The binder covered a helical face of the large ribosomal subunit protein uL29 from Thermofilaceae. This surface ran from a cluster of lysines and arginines, across a hydrophobic patch, to a mixed stretch of polar and nonpolar side chains. An 85-residue minibinder lay against it with four strands and their neighbouring loops.

Target sequence: MSSIEDIRKMSREEREKRLQELRAELARLKAQAHRGSLENPSSIRKIKREIARILTVMNEEKLGKSKSQVAATAEKQ

Starting binder: SEEEILYNVFVPDKELREKLLNKVVEALKEDDEYKEEEDGEVEIFITRNLVNLFLPKEYESLIKKVLKEFGIKKEDYEVHVIEEN

The two are predicted to dock like this:
């Protein structure tokens, strides 16, 4: 599972791609659970949690944090 | 349902972020449906200037009440429903 720090290093395009991949994986796990073949039910929860973290990083940029916060994010390397 | 909801709440003041977090935790503990977080169904964490709430969608009305009581405006948070599809 990617950490917030790892997600912040991604480009916007990489985050969108990762989000798409996770939503597809969630759909596969849900199908397995529906068939009774999912061995680890916590896998669905972990995927949802990672989706939530990606959305959180994207919203750090969107919510119009102070201009100094935006500048600090740009220097994060 | 199986839906979960994510709130990203912008709170620029550090002390107010902690107070909001504590208020949410207090409200959850008073709810009859809330069970101890053995499996981590509820996740609350701070990132930069955000208080982030990830929890079952059934808690939406409780969270909205807490945000309103705390004076958080709709323009200062984002809501995402995380579903199976």
């Amino acid at each position: 599972m990617s950490s917030i720090e790892d997600i912040r290093k991604m480009s916007r395009e990489e985050r969108e791609k990762r989000l798409q991949e996770l939503r597809a994986e969630l759909a596969r796990l849900k199908a397995q659970a529906h068939r009774g073949s999912l061995e680890n039910p916590s896998s669905i929860r972990k995927i949802k949690r990672e989706i939530a973290r990606i959305l959180t990083v994207m919203n750090e940029e969107k919510l119009g944090k102070s201009k100094s916060q935006v500048a600090a994010t740009a220097e994060k390397q | 349902s199986e839906e979960e909801i994510l709130y990203n709440v912008f709170v620029p003041d550090k002390e107010l972020r902690e107070k909001l977090l504590n208020k949410v935790v207090e409200a959850l503990k008073e709810d009859d449906e809330y069970k101890e977080e053995e499996d981590g169904e509820v996740e609350i964490f701070i990132t930069r200037n955000l208080v982030n709430l990830f929890l079952p969608k059934e808690y939406e009305s409780l969270i909205k009440k807490v945000l309103k009581e705390f004076g958080i405006k709709k323009e200062d948070y984002e809501v995402h429903v995380i579903e199976e599809n």

All structures and effects described here come from computational prediction rather than measurement, and real binding may differ.

The first trial was T47K/H80F. On the binder's second strand, T47 had hydrogen-bonded to target E60, while H80, on the fourth, had rested on target L55 and hydrogen-bonded to N59. The pair ranked worse than the starting baseline. K47 reached target I4 and the similarly charged R8, and F80 lay against L55 and N59. Both hydrogen bonds were gone, and either loss, or the repulsion, could have been responsible.

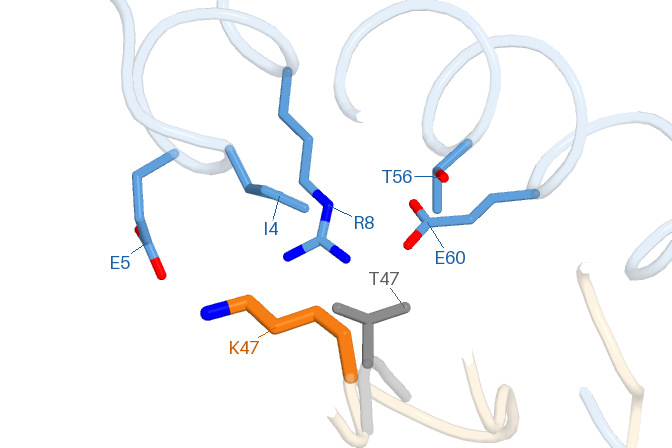
T47K near target I4, R8 and E60, with the old side chain gray, the new one orange and target residues blue. Dashes in these pictures mark polar contacts in a single prediction; some don't hold up in repeat predictions, and the text doesn't count them.

Next came G40S/E83R. The backbone of G40, in the second helix, had hydrogen-bonded to target R49, and loop residue E83 had grazed target L26 and K30. Predicted binding was weaker. S40 lost the hydrogen bond and R83 only brushed L26. An arginine near the target's lysines may also have been unfavorable.

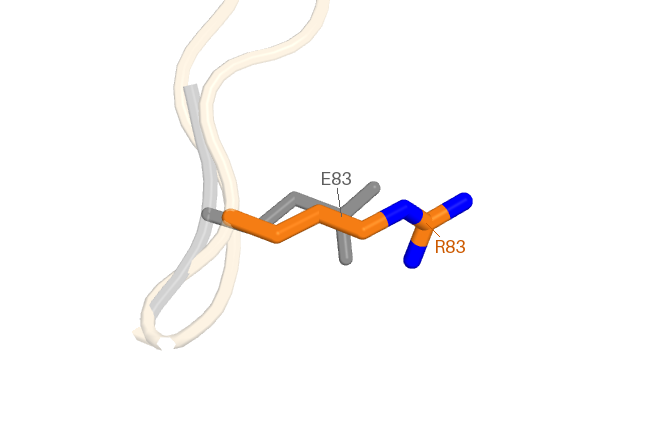
E83R, with no target residue near enough to be drawn.

In F54H/N85D, the third-strand F54 had lain against target K48, R49 and A52, whereas the terminal N85 had no steady partner. This design ranked better and became the baseline. H54 kept the same neighbours, D85 stayed free, and the backbone of binder V81 gained a hydrogen bond to target R23. A smaller, polar ring may have suited the charged surroundings, though extra negative charge could also have helped.

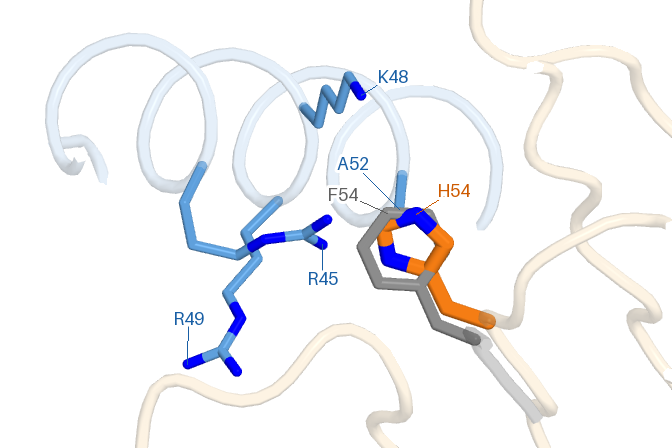
F54H beside target R45, K48, R49 and A52.

I82E/E83W altered the binder's C-terminal loop. I82 had nestled against target K48, I51 and A52, its backbone bonded to R23, and E83 by now touched L26 and formed salt bridges with K30 and K48. Predicted affinity fell. E82 paired with K48 but left the hydrophobic patch, which W83 covered instead, and the backbone bonds to R23 disappeared. The tryptophan apparently could not make up for these losses.

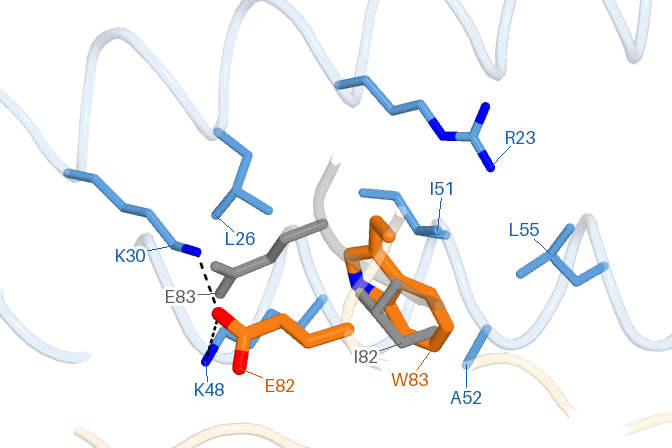
I82E/E83W among target R23, L26, K30, K48, I51, A52 and L55.

E83D alone shortened the acid that had bridged to target K30 and K48. The ranking was essentially unchanged, and the baseline kept glutamate. D83 preserved both salt bridges and the contact with L26, suggesting that either length of acid would serve.

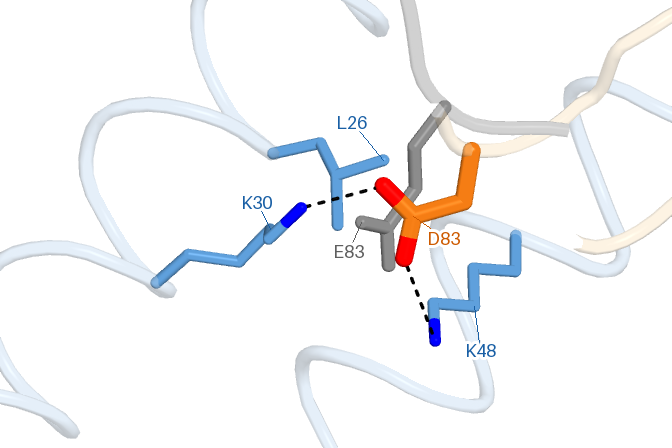
E83D with target L26, K30 and K48.

L6N/K14R combined a first-strand leucine that had sat on target A52 and L55 with a first-helix lysine lacking any stable contact. By the model, the result was far less likely to bind. N6 hydrogen-bonded to target T56 but gave up L55, while R14 remained unengaged. The likelier culprit was placing a polar amide on the hydrophobic patch.

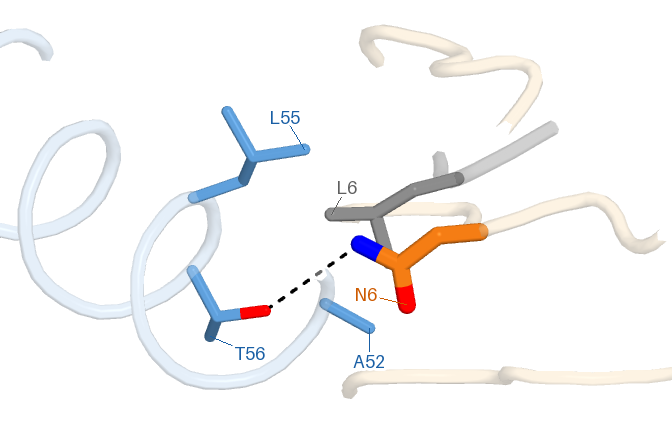
L6N against target A52, L55 and T56.

E84I replaced a loop glutamate that had formed a salt bridge with target R23. Predicted binding held about level, and the mutation was not kept. I84 still leaned on R23, so that charge pair seemed dispensable.

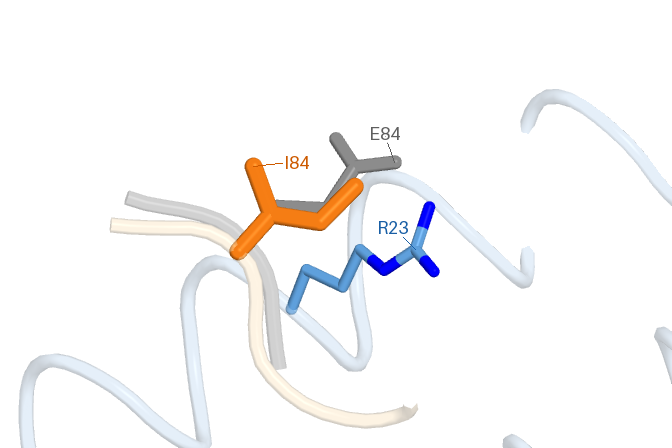
E84I next to target R23.

G40K put a long side chain on the glycine whose backbone bonded to target R49. Predicted affinity rose, and K40 was carried forward. The backbone bond persisted, while binder D85 gained a salt bridge to target R23 and binder E83 lost one to K48. The lysine's own contacts did not explain the gain, although it may have steadied the helix better than glycine.

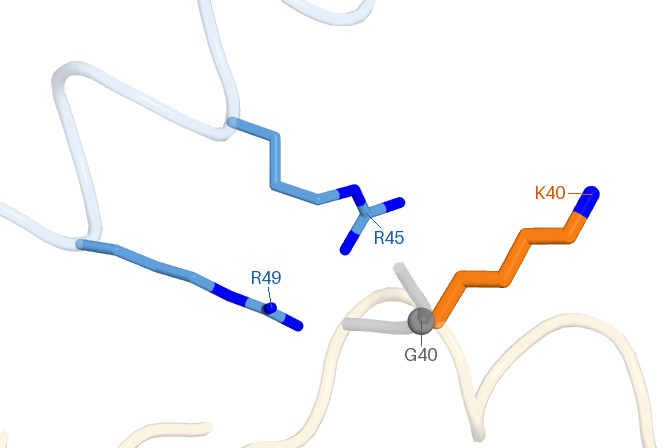
G40K near target R45 and R49.

S1Y/H54W changed the free N-terminal serine and the histidine lying on target K48, R49 and A52. It was far inferior by the score. Y1 found no lasting partner, and W54 extended to target R45. Binder E43 traded its salt bridge with target R53 for one with R45, and binder E83 let go of K30. The bulky ring may have disturbed the surrounding charge pairs.

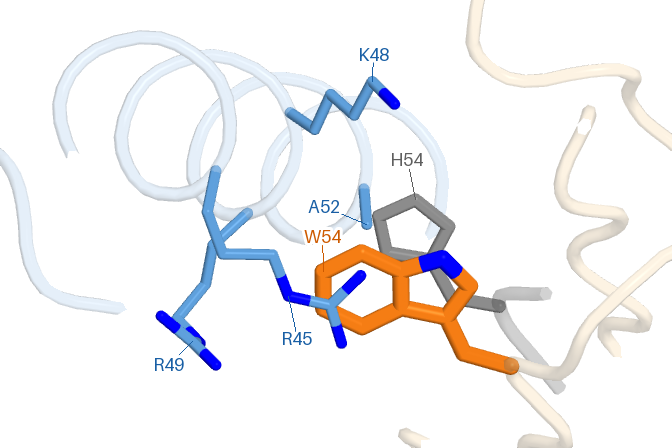
H54W with target R45, K48, R49 and A52.

The following trial was N8S/E78I. On the first strand, N8 had hydrogen-bonded to target T56 and N59. On the fourth, E78 had lain along N59, K62 and L63, forming a salt bridge with K62. Predicted binding was stronger, and both mutations entered the baseline. S8 retained the bond to N59, I78 kept its neighbours without the salt bridge, and binder F45 settled onto T56. Better nonpolar packing was a plausible cause, but neither mutation was tested alone.

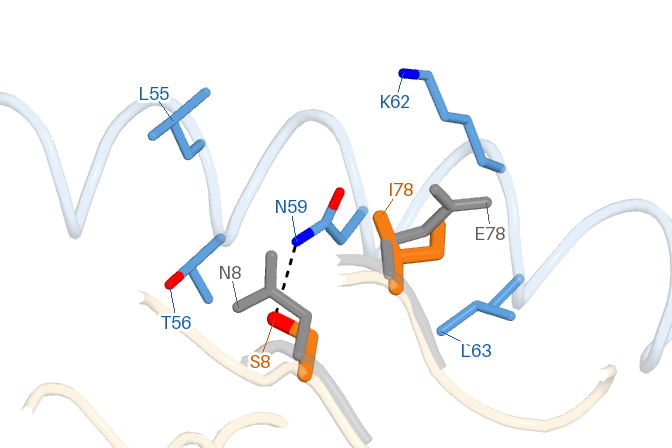
N8S/E78I facing target L55, T56, N59, K62 and L63.

F10N removed a first-strand ring that had covered target L63 and K67. The design ranked about the same, so F10 stayed. N10 touched only L63, and binder R48 gained a salt bridge to target E60. The ring did not appear essential.

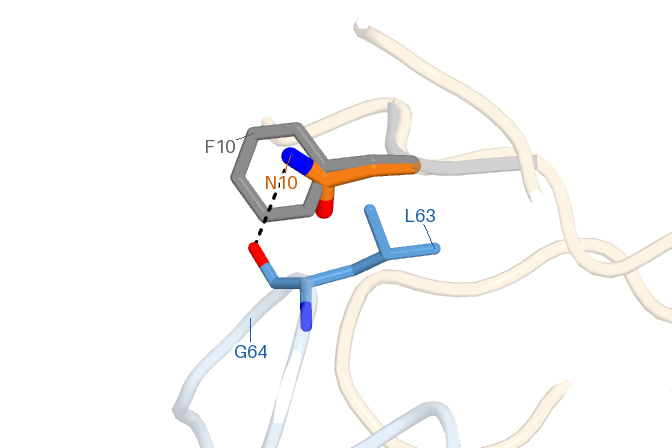
F10N near target L63 and G64, with the old binder superimposed on the new pose.

R48A/E84K involved two loops. Binder R48 had touched target E60 and the like-charged R8, while E84 now only skimmed R23. There was no appreciable change in predicted affinity, and neither mutation was retained. A48 kept contact with E60, and the K84 backbone bonded to R23. Any relief from repulsion was apparently small or offset.

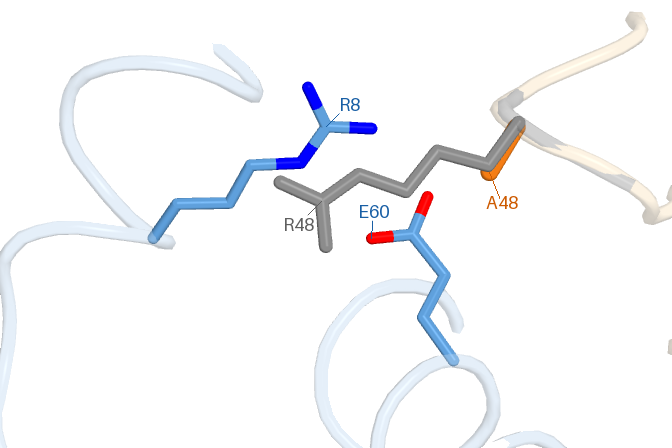
R48A beside target R8 and E60.

In F10Y/L50P, F10 had contacted target L63 and K67, and L50, on the third strand, had pressed against N59, E60 and L63. The pair ranked far worse. Y10 kept the old contacts, but P50 lost N59, binder F45 and T47 came away from target T56, and T47 lost its bond to E60. Proline, which lacks a backbone amide hydrogen, probably distorted the sheet.

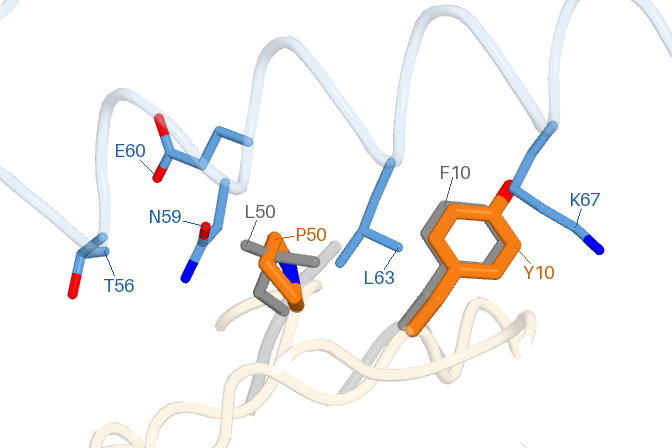
F10Y/L50P with target T56, N59, E60, L63 and K67.

R48E/H80F reversed the charge beside target R8 and again replaced the histidine that touched L55 and bonded to N59. This proved inferior by the score. E48 formed a salt bridge with R8, whereas F80 touched L55 and N59 without the hydrogen bond. Both designs containing F80 had ranked worse, which pointed to that bond, although H80F was never isolated.

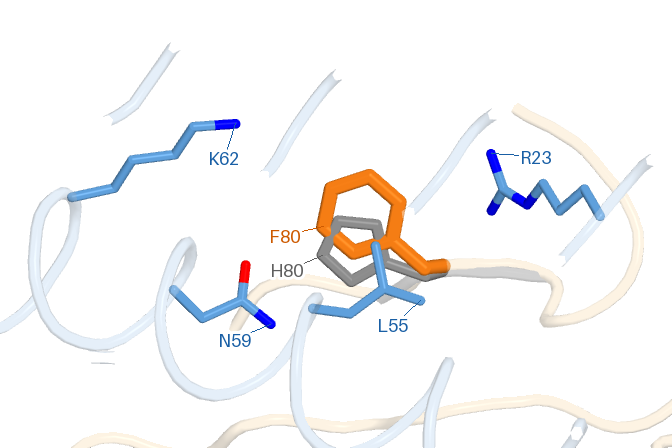
H80F among target R23, L55, N59 and K62.

L50I swapped the leucine on target N59, E60 and L63 for its isomer. By the model, binding was about as likely as before, and leucine remained. I50 held E60 and L63 but lost N59, so losing that contact alone was unlikely to explain the proline result.

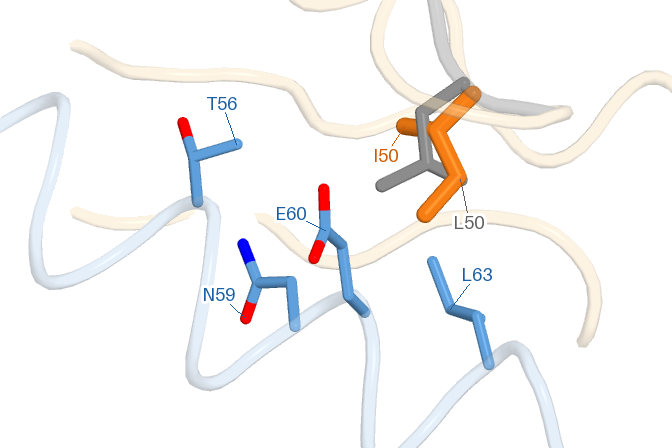
L50I against target T56, N59, E60 and L63.

E4F/K40Q replaced a first-strand glutamate paired with target R45 and K48, along with the lysine whose backbone bonded to R49. Predicted binding was much the same, and the baseline stood. F4 rested on K48, Q40 kept the backbone bond, and binder E41 took up a salt bridge with K48, perhaps compensating. Position 40 did not seem to require a positive charge.

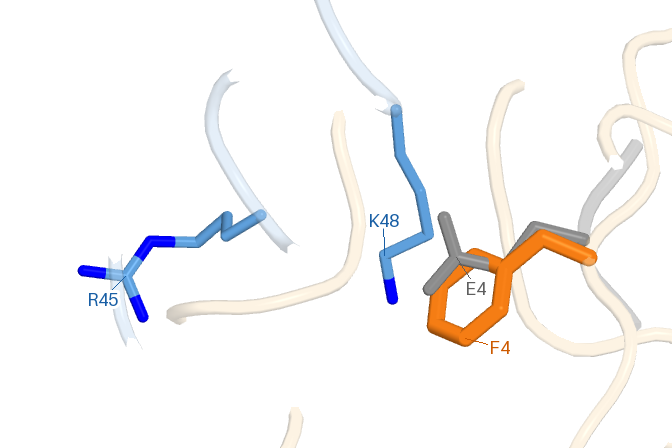
E4F beside target R45 and K48.

I82D changed only the isoleucine that lay on target K48, I51 and A52. Predicted affinity fell sharply. D82 made salt bridges with K30 and K48, but the hydrophobic contacts vanished, as did the backbone bonds from binder positions 81 and 82 to target R23. As with E82, new charge pairs seemed a poor substitute for a nonpolar anchor.

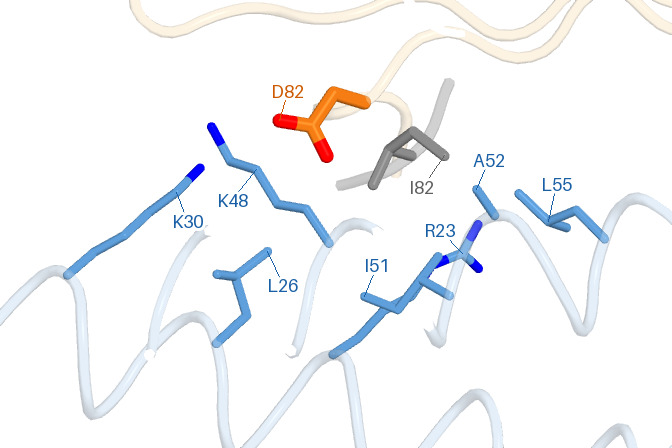
I82D among target R23, K30, K48, I51 and A52.

R48N placed a neutral amide where the binder's arginine had met target R8 and E60. It ranked level with the baseline and was not adopted. N48 hydrogen-bonded to E60 and removed the like-charge contact, again suggesting that this repulsion cost little.

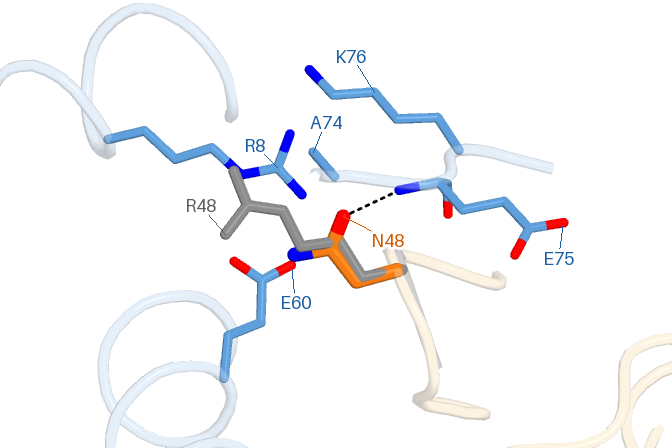
R48N with target R8 and E60.

The best design was N8S/G40K/F54H/E78I/N85D, which ranked far better than the start and had a confidently predicted interface.

Final binder: SEEEILYSVFVPDKELREKLLNKVVEALKEDDEYKEEEDKEVEIFITRNLVNLHLPKEYESLIKKVLKEFGIKKEDYIVHVIEED

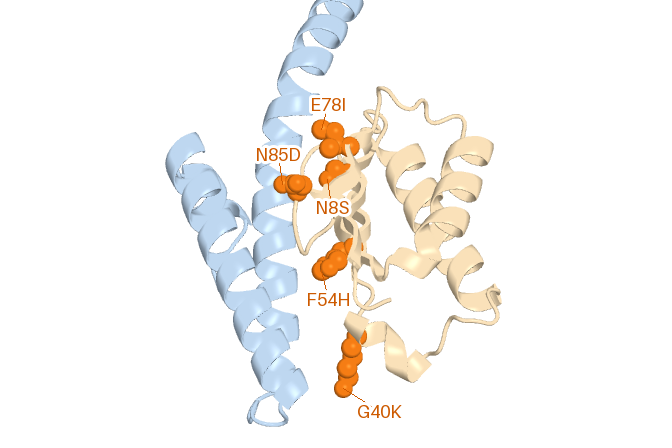
The final complex, with the target pale blue, the binder pale orange and side chains that differ from the start as orange spheres.

Against this target, the predictions favored a sheet with aliphatic side chains over the hydrophobic surface: binder L6 on target A52 and L55, I82 on I51 and A52, and I78 plus leucine or isoleucine at position 50 around L63. Alongside these, they favored hydrogen-bonding residues, with binder S8 and H80 facing target N59 and T47 facing E60. At the basic end, the preferred design had a modest ring at binder position 54, lysine rather than glycine at 40, and acids at 43 and 83, meeting target R49, R53 and K30. Several of these preferences rested on paired mutations, while binder positions 10, 48 and 84 appeared tolerant.

The predictions argued most directly against an acid at binder position 82 and, less cleanly, against a polar residue at 6, proline at 50, tryptophan at 54 and phenylalanine at 80. They favored keeping the hydrophobic anchors and an intact sheet over trading them for additional salt bridges.